# Editing an antibody Fv against an addiction module antitoxin

The target is an addiction module antitoxin from Pseudomonadota: MTRVSKEFIHEGRYCAEVQVELIEDDTAWSPYLSPAEVRKLECAREALRRGDLTEAAKYGRVFELMPVAAE

The starting Fv, with heavy (HC) and light (LC) chains each numbered sequentially: VH: QVQLVQSGAEVKKPGSSVKVSCKASGYMFIASATSWVRQAPGQGLEYLGIISLIEDKTNYNEKFKGRVTITADKSTSTAYMELSSLRSEDTAVYYCARVDLVYYPSIGWFDVWGQGTMVTVSS VL: DVVMTQSPLSLPVTLGQPASISCRSSQSLVDSKGNTYLYWFQQRPGQSPRRLIYEASNRASGVPDRFSGSGSGTDFTLKISRVEAEDVGVYYCMQGLQFPYTFGQGTKLEIK

Backbone model:
Amino acid sequence: MTRVSKEFIHEGRYCAEVQVELIEDDTAWSPYLSPAEVRKLECAREALRRGDLTEAAKYGRVFELMPVAAE
Amino acid sequence: QVQLVQSGAEVKKPGSSVKVSCKASGYMFIASATSWVRQAPGQGLEYLGIISLIEDKTNYNEKFKGRVTITADKSTSTAYMELSSLRSEDTAVYYCARVDLVYYPSIGWFDVWGQGTMVTVSS
Amino acid sequence: DVVMTQSPLSLPVTLGQPASISCRSSQSLVDSKGNTYLYWFQQRPGQSPRRLIYEASNRASGVPDRFSGSGSGTDFTLKISRVEAEDVGVYYCMQGLQFPYTFGQGTKLEIK
Repeated sequence: MTRVSKEFIHEGRYCAEVQVELIEDDTAWSPYLSPAEVRKLECAREALRRGDLTEAAKYGRVFELMPVAAE
Repeated sequence: QVQLVQSGAEVKKPGSSVKVSCKASGYMFIASATSWVRQAPGQGLEYLGIISLIEDKTNYNEKFKGRVTITADKSTSTAYMELSSLRSEDTAVYYCARVDLVYYPSIGWFDVWGQGTMVTVSS
Repeated sequence: DVVMTQSPLSLPVTLGQPASISCRSSQSLVDSKGNTYLYWFQQRPGQSPRRLIYEASNRASGVPDRFSGSGSGTDFTLKISRVEAEDVGVYYCMQGLQFPYTFGQGTKLEIK
């Protein structure tokens, strides 16, 4: 059984929302990831680290994080 | 490569709290869980609890219920363990250890350990 | 709680001779898919624990082939075929099936 989850990769001023499939198994103590899903997360993080937002966007929505002004 | 680096040693008085950090590097922190284990001087290993970053969920050994809090900051890949109402019996080395959640979870148990943080509780 | 019982607790061994450490659990450590949640760790003096064996019988990466694990259900064994000086330390079994996860008492291996 699998469940879709959205995971957030945060690198510096950027964050990527990456969709992954979690494997749920009633005999496993926790949901887990296939190596392919982990590679998706890793690729998004590497793209963000080098500032390649076009490449990062292939994995999901990319956000620029901005400070909230003093209220 | 894959490593867990813990914060430095602490000397605390009874009744106070301690918070130990555990910074992960070299792997996808969010595809893992982080456990905390302690070892009193000359004694064996004792399990405290776990935080699963896939489920954002914690479990604590009932022995420490109400005194231990485990948290994490995904943006800095850092897990924390806070132990409150310290007693002299809490003097120990505190370890963080990784549970890798890639493939099947039975494979990834405690494959990487932090260097340990000595917490000394004395009056 | 699942109780993990190790024997012996103290293990003096002559260099080059075999060593064997037993671990018994109060319940089966096998899940419904046949995965075994039994692990062995080595702690050298002054160091953090290091994983030796996962799922009862699989050596972790970088662990010498003189270490082997065996057993099933509730009875498990760690063997060192030829003890070397660097093997001095305390050895722990652990179960990862039922929360809270628990360790054996430890077996202190010494060269006599």

Every structure and binding outcome here is predicted by computer, not measured.

## Round 1: HC V99W + LC Y101I

What does HC V99W + LC Y101I do to the starting design? It ranks lower, so the start remains the template, the design on which new edits are made.

HC W99 meets target W29 as the valine does, and LC I101 engages a ring that the tyrosine only grazes. Elsewhere, HC I30 loses target E7 and L41. Crowding around target W29 may unsettle the rest of the interface.

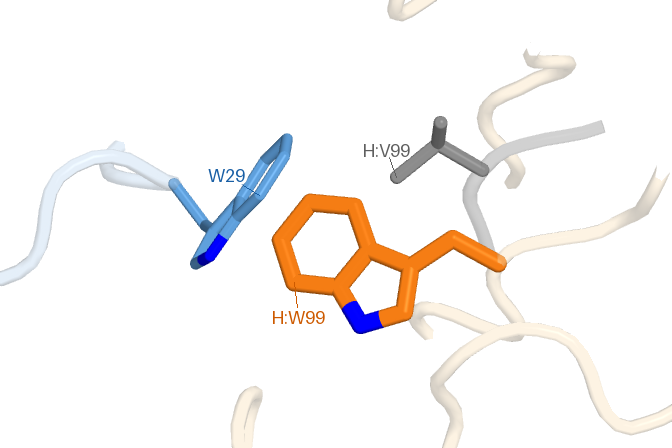
HC V99W beside target W29, with the old side chain gray, the new one orange and the target blue. Throughout, dashed lines are the polar contacts of just the one model drawn; the description keeps to bonds found in a majority of the models.

## Round 2: HC A33V + E55D + Y104W

How does HC A33V + E55D + Y104W fare? It is predicted to bind more weakly, and the template stays.

HC V33 gains firmer contact with target W29, HC D55 loosens from target P31, and HC W104 lacks the tyrosine's hydrogen bond to target T27. Perhaps more costly, HC L101 and Y103 lose their backbone hydrogen bonds with target L33, which align the CDR-H3 loop with the target chain.

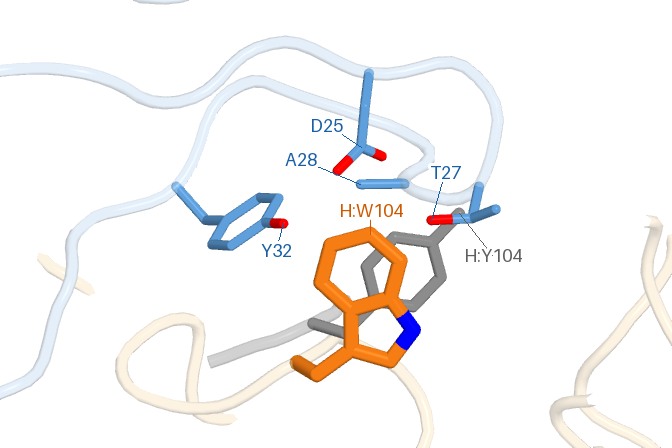
HC Y104W with target D25, T27, A28 and Y32.

## Round 3: HC A31M + LC S32T

Does HC A31M + LC S32T help? By the model, this design is less likely to bind, and it is dropped.

The methionine reaches target L33 and L41, while LC 32 still only skims target T27. HC I30 loses target E7 and L41, and HC V102 loses target P35, so the longer side chain may gain its contacts at other residues' expense.

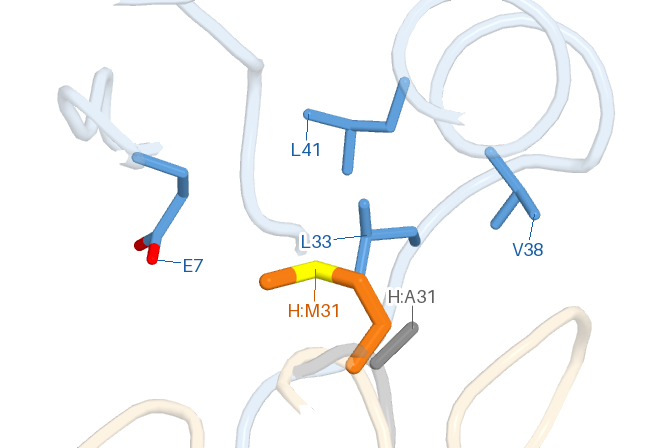
HC A31M with target E7, L33, V38 and L41.

## Round 4: HC Y27L + I30M + Y103R

What comes of HC Y27L + I30M + Y103R? The design ranks lower, leaving the template unchanged.

HC 27 trades a backbone hydrogen bond to target R45 for packing against E42 and R45, and HC 30 moves from target E7 and L41 to I9. HC R103 gives up the tyrosine's backbone bond with target L33 and its contact with P35, a plausible part of the cost.

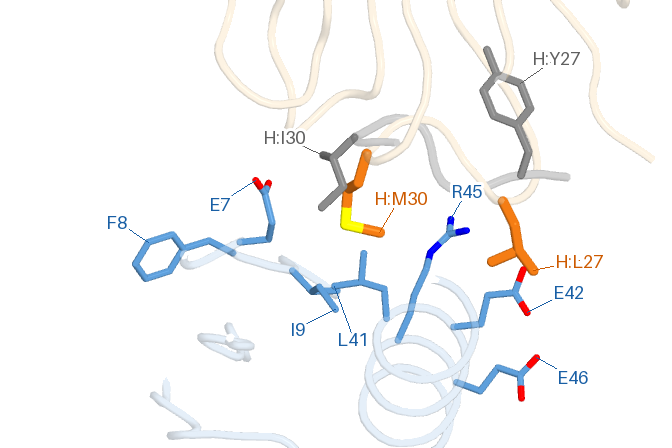
HC I30M and Y27L with target E7, F8, I9, L41, E42, R45 and E46.

## Round 5: HC L53I + Y103D

Where does HC L53I + Y103D land? It ranks higher and becomes the template.

HC 53, in CDR-H2, stays off the target. HC D103 keeps the backbone bond with target L33, though in this prediction it lacks the tyrosine's contact with P35, and HC I54 picks up target E7. A ring at HC 103 seems dispensable, but the contacts do not reveal which edit helps.

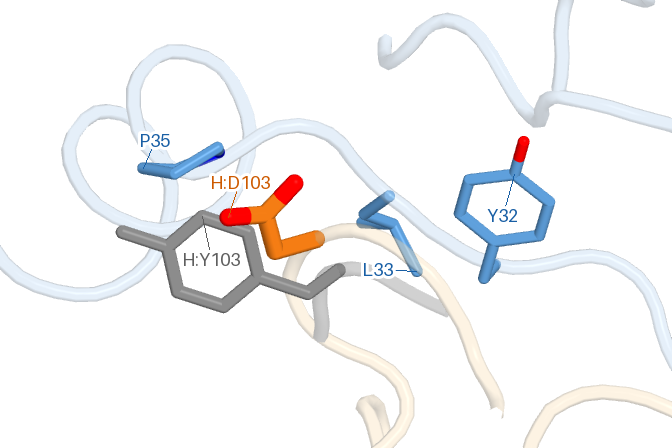
HC Y103D with target Y32, L33 and P35.

## Round 6: HC M28V + E55D

What happens when HC M28V + E55D shortens both side chains? The design is predicted to bind more tightly, and both edits are carried forward.

HC V28 gives up target V38 but stays against helix residues L41, E42 and R45, adding a backbone hydrogen bond to E42. Compact valine may let CDR-H1 sit closer, and HC A31 now meets target L33. HC D55 loses the glutamate's salt bridge to target R3 and its contact with P31. Neither edit is tested alone.

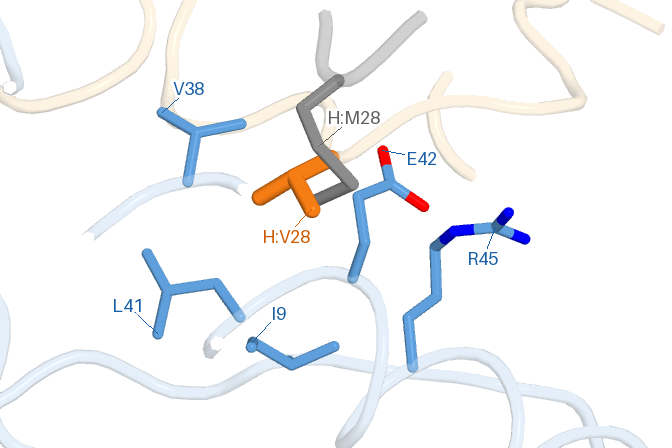
HC M28V with target I9, V38, L41, E42 and R45.

## Round 7: HC V28L + Y104R

How does HC V28L + Y104R compare? It ranks lower and is set aside.

Leucine reaches target V38 but loses R45 and the hydrogen bond to E42. Methionine also lacks that bond, suggesting that a short side chain suits HC 28. HC R104 only brushes target Y32, whereas the tyrosine lies against A28 and Y32.

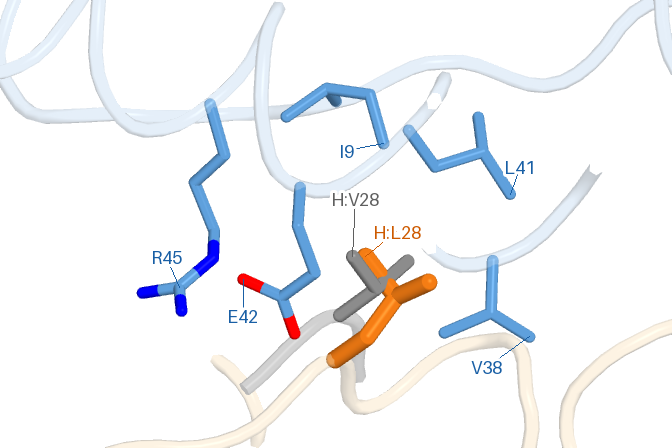
HC V28L with target I9, V38, L41, E42 and R45.

## Round 8: HC I54L + V99E + Y104R

Is anything gained from HC I54L + V99E + Y104R? Predicted binding is weaker, so the template holds.

HC L54 keeps target E7 and L22 and adds P31, but HC E99 withdraws from target W29 and HC R104 again makes little contact. HC K74 also loses its salt bridge with target E7. Burying a charge is costly, so glutamate may be a poor neighbor for the target's tryptophan.

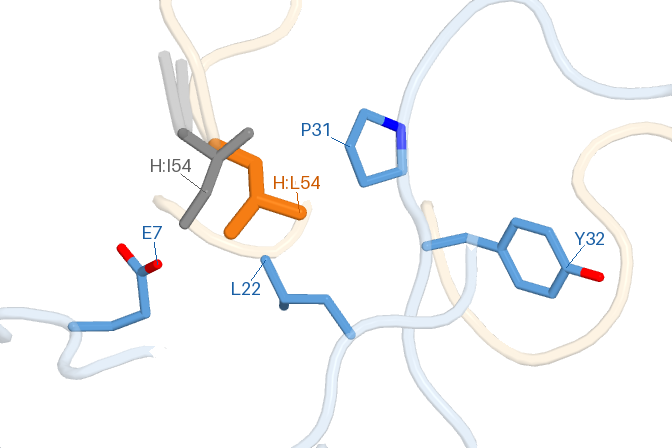
HC I54L with target E7, L22, P31 and Y32.

## Round 9: HC L101F + D103N

What does HC L101F + D103N do in CDR-H3? The model finds binding less likely, and neither edit is kept.

Phenylalanine retains the leucine's contact with target Y32 but loses W29, while asparagine only grazes target P35. Neither keeps its backbone bond with target L33. Side chains can evidently affect main-chain pairing, perhaps by changing how the loop sits.

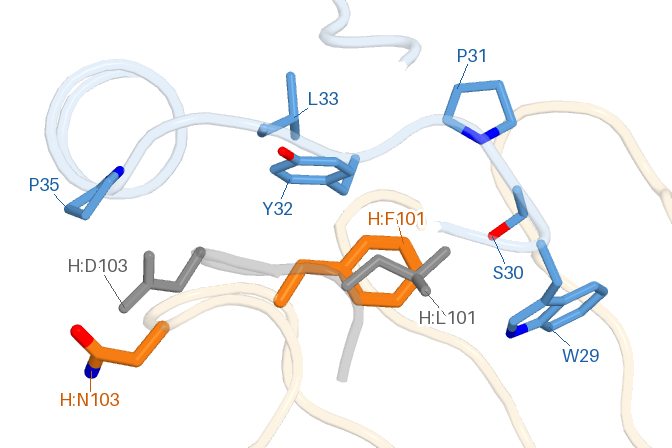
HC L101F and D103N with target W29, S30, P31, Y32, L33 and P35.

## Round 10: HC G26D + Y27R + L101Y

How does the model rate HC G26D + Y27R + L101Y? It ranks far lower and is discarded.

HC D26 has no steady contact, although HC R27 moves onto the target helix and forms a salt bridge with E46. HC Y101, like phenylalanine, loses target W29 and the L33 backbone bond, and the whole pose shifts. A ring may fit poorly here, though the CDR-H1 edits could share the blame.

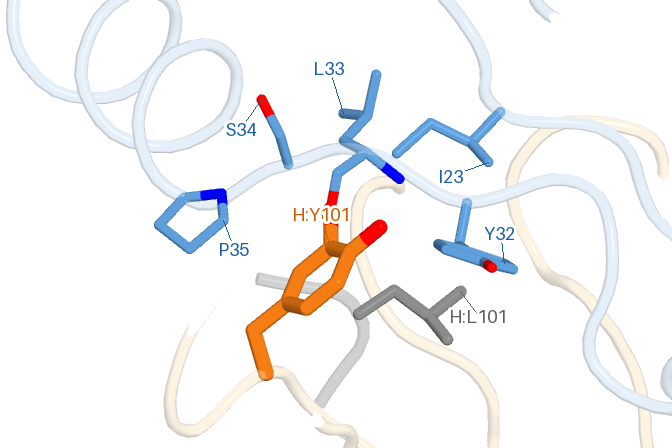
HC L101Y with target I23, Y32, L33, S34 and P35, the old binder overlaid on the new pose.

## Round 11: HC G26E + V102Y + D103W

What follows from HC G26E + V102Y + D103W? The design is predicted to bind far more weakly, and the template stands.

HC E26 remains peripheral. HC Y102 keeps target V38 but loses P35, while HC W103 touches target P35 but loses the L33 backbone bond. Adjacent large rings may be too bulky for the start of the target helix.

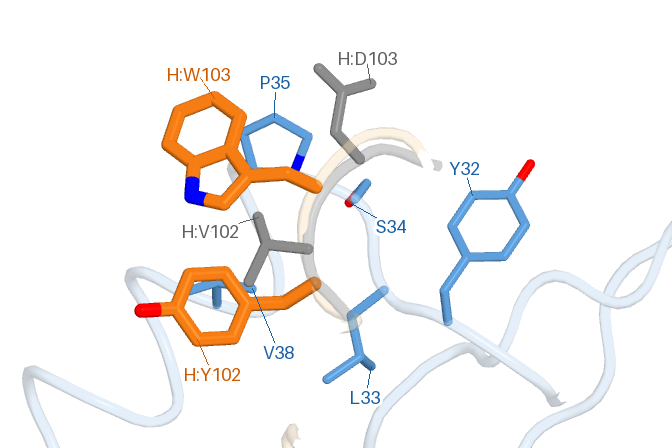
HC V102Y and D103W with target Y32, L33, S34, P35 and V38.

## Round 12: HC Y104E + W109L

What is the effect of removing rings with HC Y104E + W109L? The design ranks about the same, and the template is retained.

HC E104 loses target A28 and most contact with Y32, and HC L109 no longer reaches target W29. LC F99 now meets that tryptophan, which may compensate. Neither original ring appears essential.

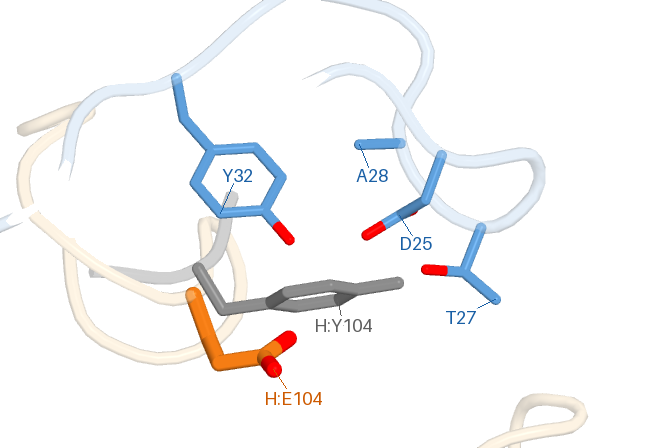
HC Y104E with target D25, T27, A28 and Y32.

## Round 13: HC L101N + LC Y37W + LC Y101I

Does HC L101N + LC Y37W + LC Y101I pay off? It is far less likely to bind, by the model, and goes no further.

Both new LC residues settle against target W29. HC N101 keeps the backbone bond with target L33 but loses the leucine's packing against W29 and Y32. The bond alone seems insufficient, and a polar amide probably suits those rings less well than leucine.

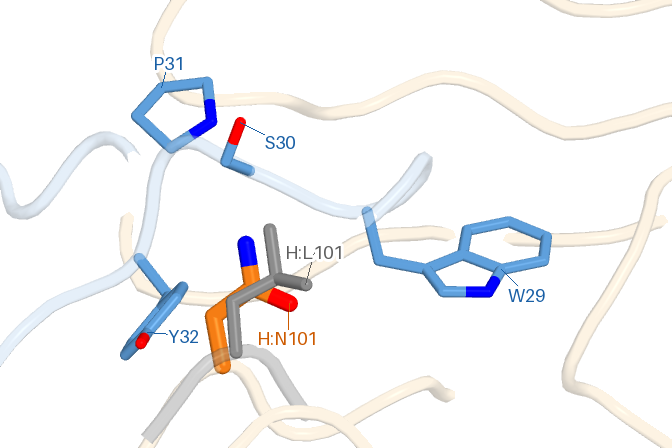
HC L101N with target W29, S30, P31 and Y32.

## Round 14: HC Y104A + P105T

Where does HC Y104A + P105T place? It ranks lower, so the template is unchanged.

HC A104 still touches target Y32, but HC T105 loses the proline's contacts with target A28, W29 and Y32. Since round 12 tolerates losing the tyrosine, the proline is the likelier cause. Its ring stiffens a loop and stacks well against aromatic side chains.

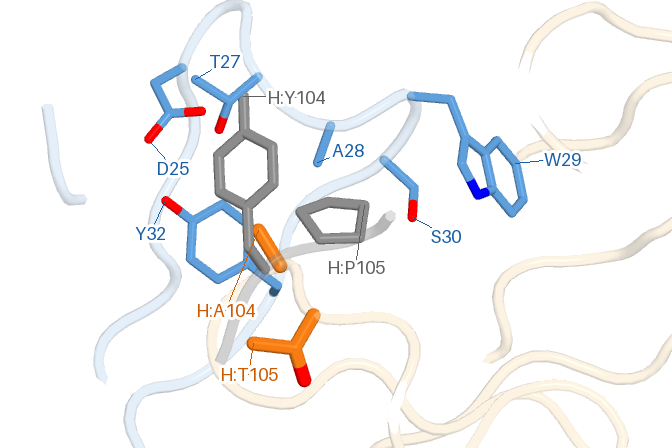
HC Y104A and P105T with target D25, T27, A28, W29, S30 and Y32.

## Round 15: HC L101Q + LC S32L

What about HC L101Q + LC S32L? The model predicts weaker binding, and both edits are left behind.

HC Q101 keeps target Y32 but loses W29 and the L33 backbone bond, while LC L32 loses the serine's faint contact with target T27. Again, leucine appears better able to combine hydrophobic packing with backbone pairing at HC 101.

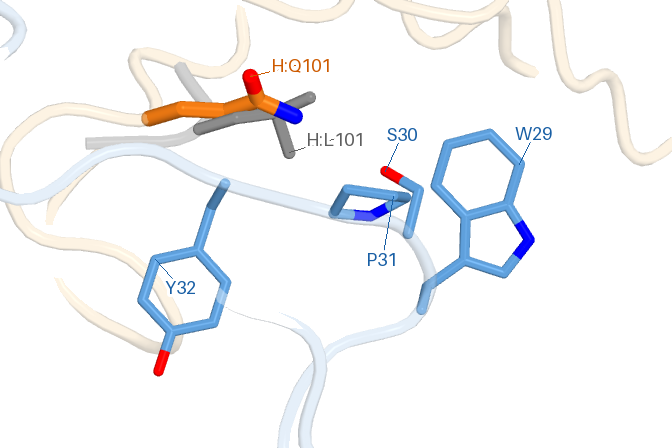
HC L101Q with target W29, S30, P31 and Y32.

## Round 16: HC D100Y + Y104R + I107Y

How does HC D100Y + Y104R + I107Y turn out? It ranks higher and takes over as the template.

HC Y100 lightly touches target V38 and E42, which the aspartate does not reach. HC R104 trades packing against target A28 and Y32 for a glancing contact with Y32, and HC 107 stays off the target. These contacts do not explain the gain. Removing a negative charge near target E42 might help, as might a change in loop shape.

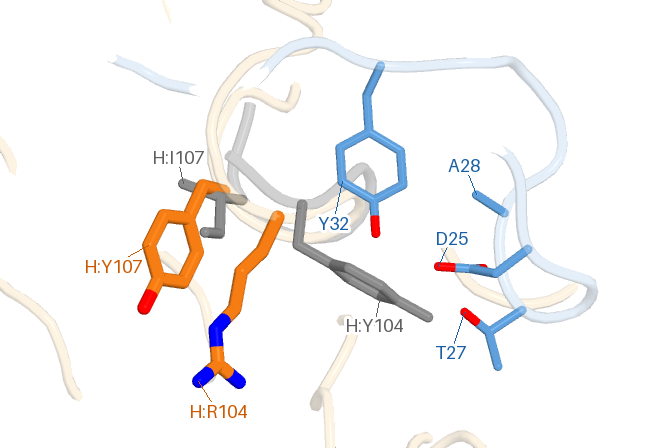
HC Y104R and I107Y with target D25, T27, A28 and Y32.

## The resulting design

The best design comes from round 16 and carries HC M28V + L53I + E55D + D100Y + Y103D + Y104R + I107Y, with the LC unchanged. It ranks far higher than the start, and its interface is predicted with confidence.

Its sequence is: VH: QVQLVQSGAEVKKPGSSVKVSCKASGYVFIASATSWVRQAPGQGLEYLGIISIIDDKTNYNEKFKGRVTITADKSTSTAYMELSSLRSEDTAVYYCARVYLVDRPSYGWFDVWGQGTMVTVSS VL: DVVMTQSPLSLPVTLGQPASISCRSSQSLVDSKGNTYLYWFQQRPGQSPRRLIYEASNRASGVPDRFSGSGSGTDFTLKISRVEAEDVGVYYCMQGLQFPYTFGQGTKLEIK

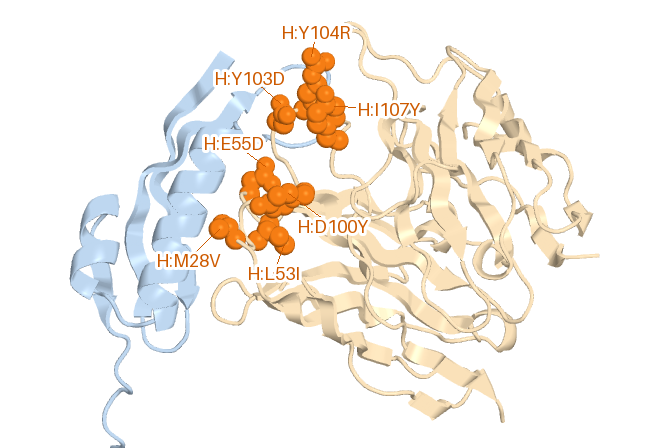
The whole final complex, with the target pale blue, the binder pale orange and side chains that differ from the start as orange spheres.

## What this target wants from a binder

Every round combines edits, so preferences at single positions are inferences. Most consistently, the predictions favor a CDR-H3 whose backbone pairs with target L33 through HC 101 and 103. They prefer leucine at HC 101, where every design with an aromatic or amide replacement ranks lower. Alongside it they favor compact valine at HC 102 against target P35 and V38, aspartate at HC 103, and proline at HC 105 against target A28 and Y32. HC 104 is more permissive, with arginine appearing in both higher- and lower-ranked designs.

At the target helix, the predictions favor a short hydrophobic residue at HC 28, with backbone hydrogen bonds from CDR-H1 to target E42 and R45. In the best model, HC I50, S52, K57 and N59 surround target W29, and hydrophobic HC I54 meets target L22 and P31. Lysines supply salt bridges, HC K74 to target E7 and LC K33 to target D25.

The predictions argue against large rings at both HC 102 and 103, and against replacing HC V99 with a bulky or charged residue. Above all, they disfavor adding contacts elsewhere at the expense of HC L101's packing or the backbone pairing with target L33.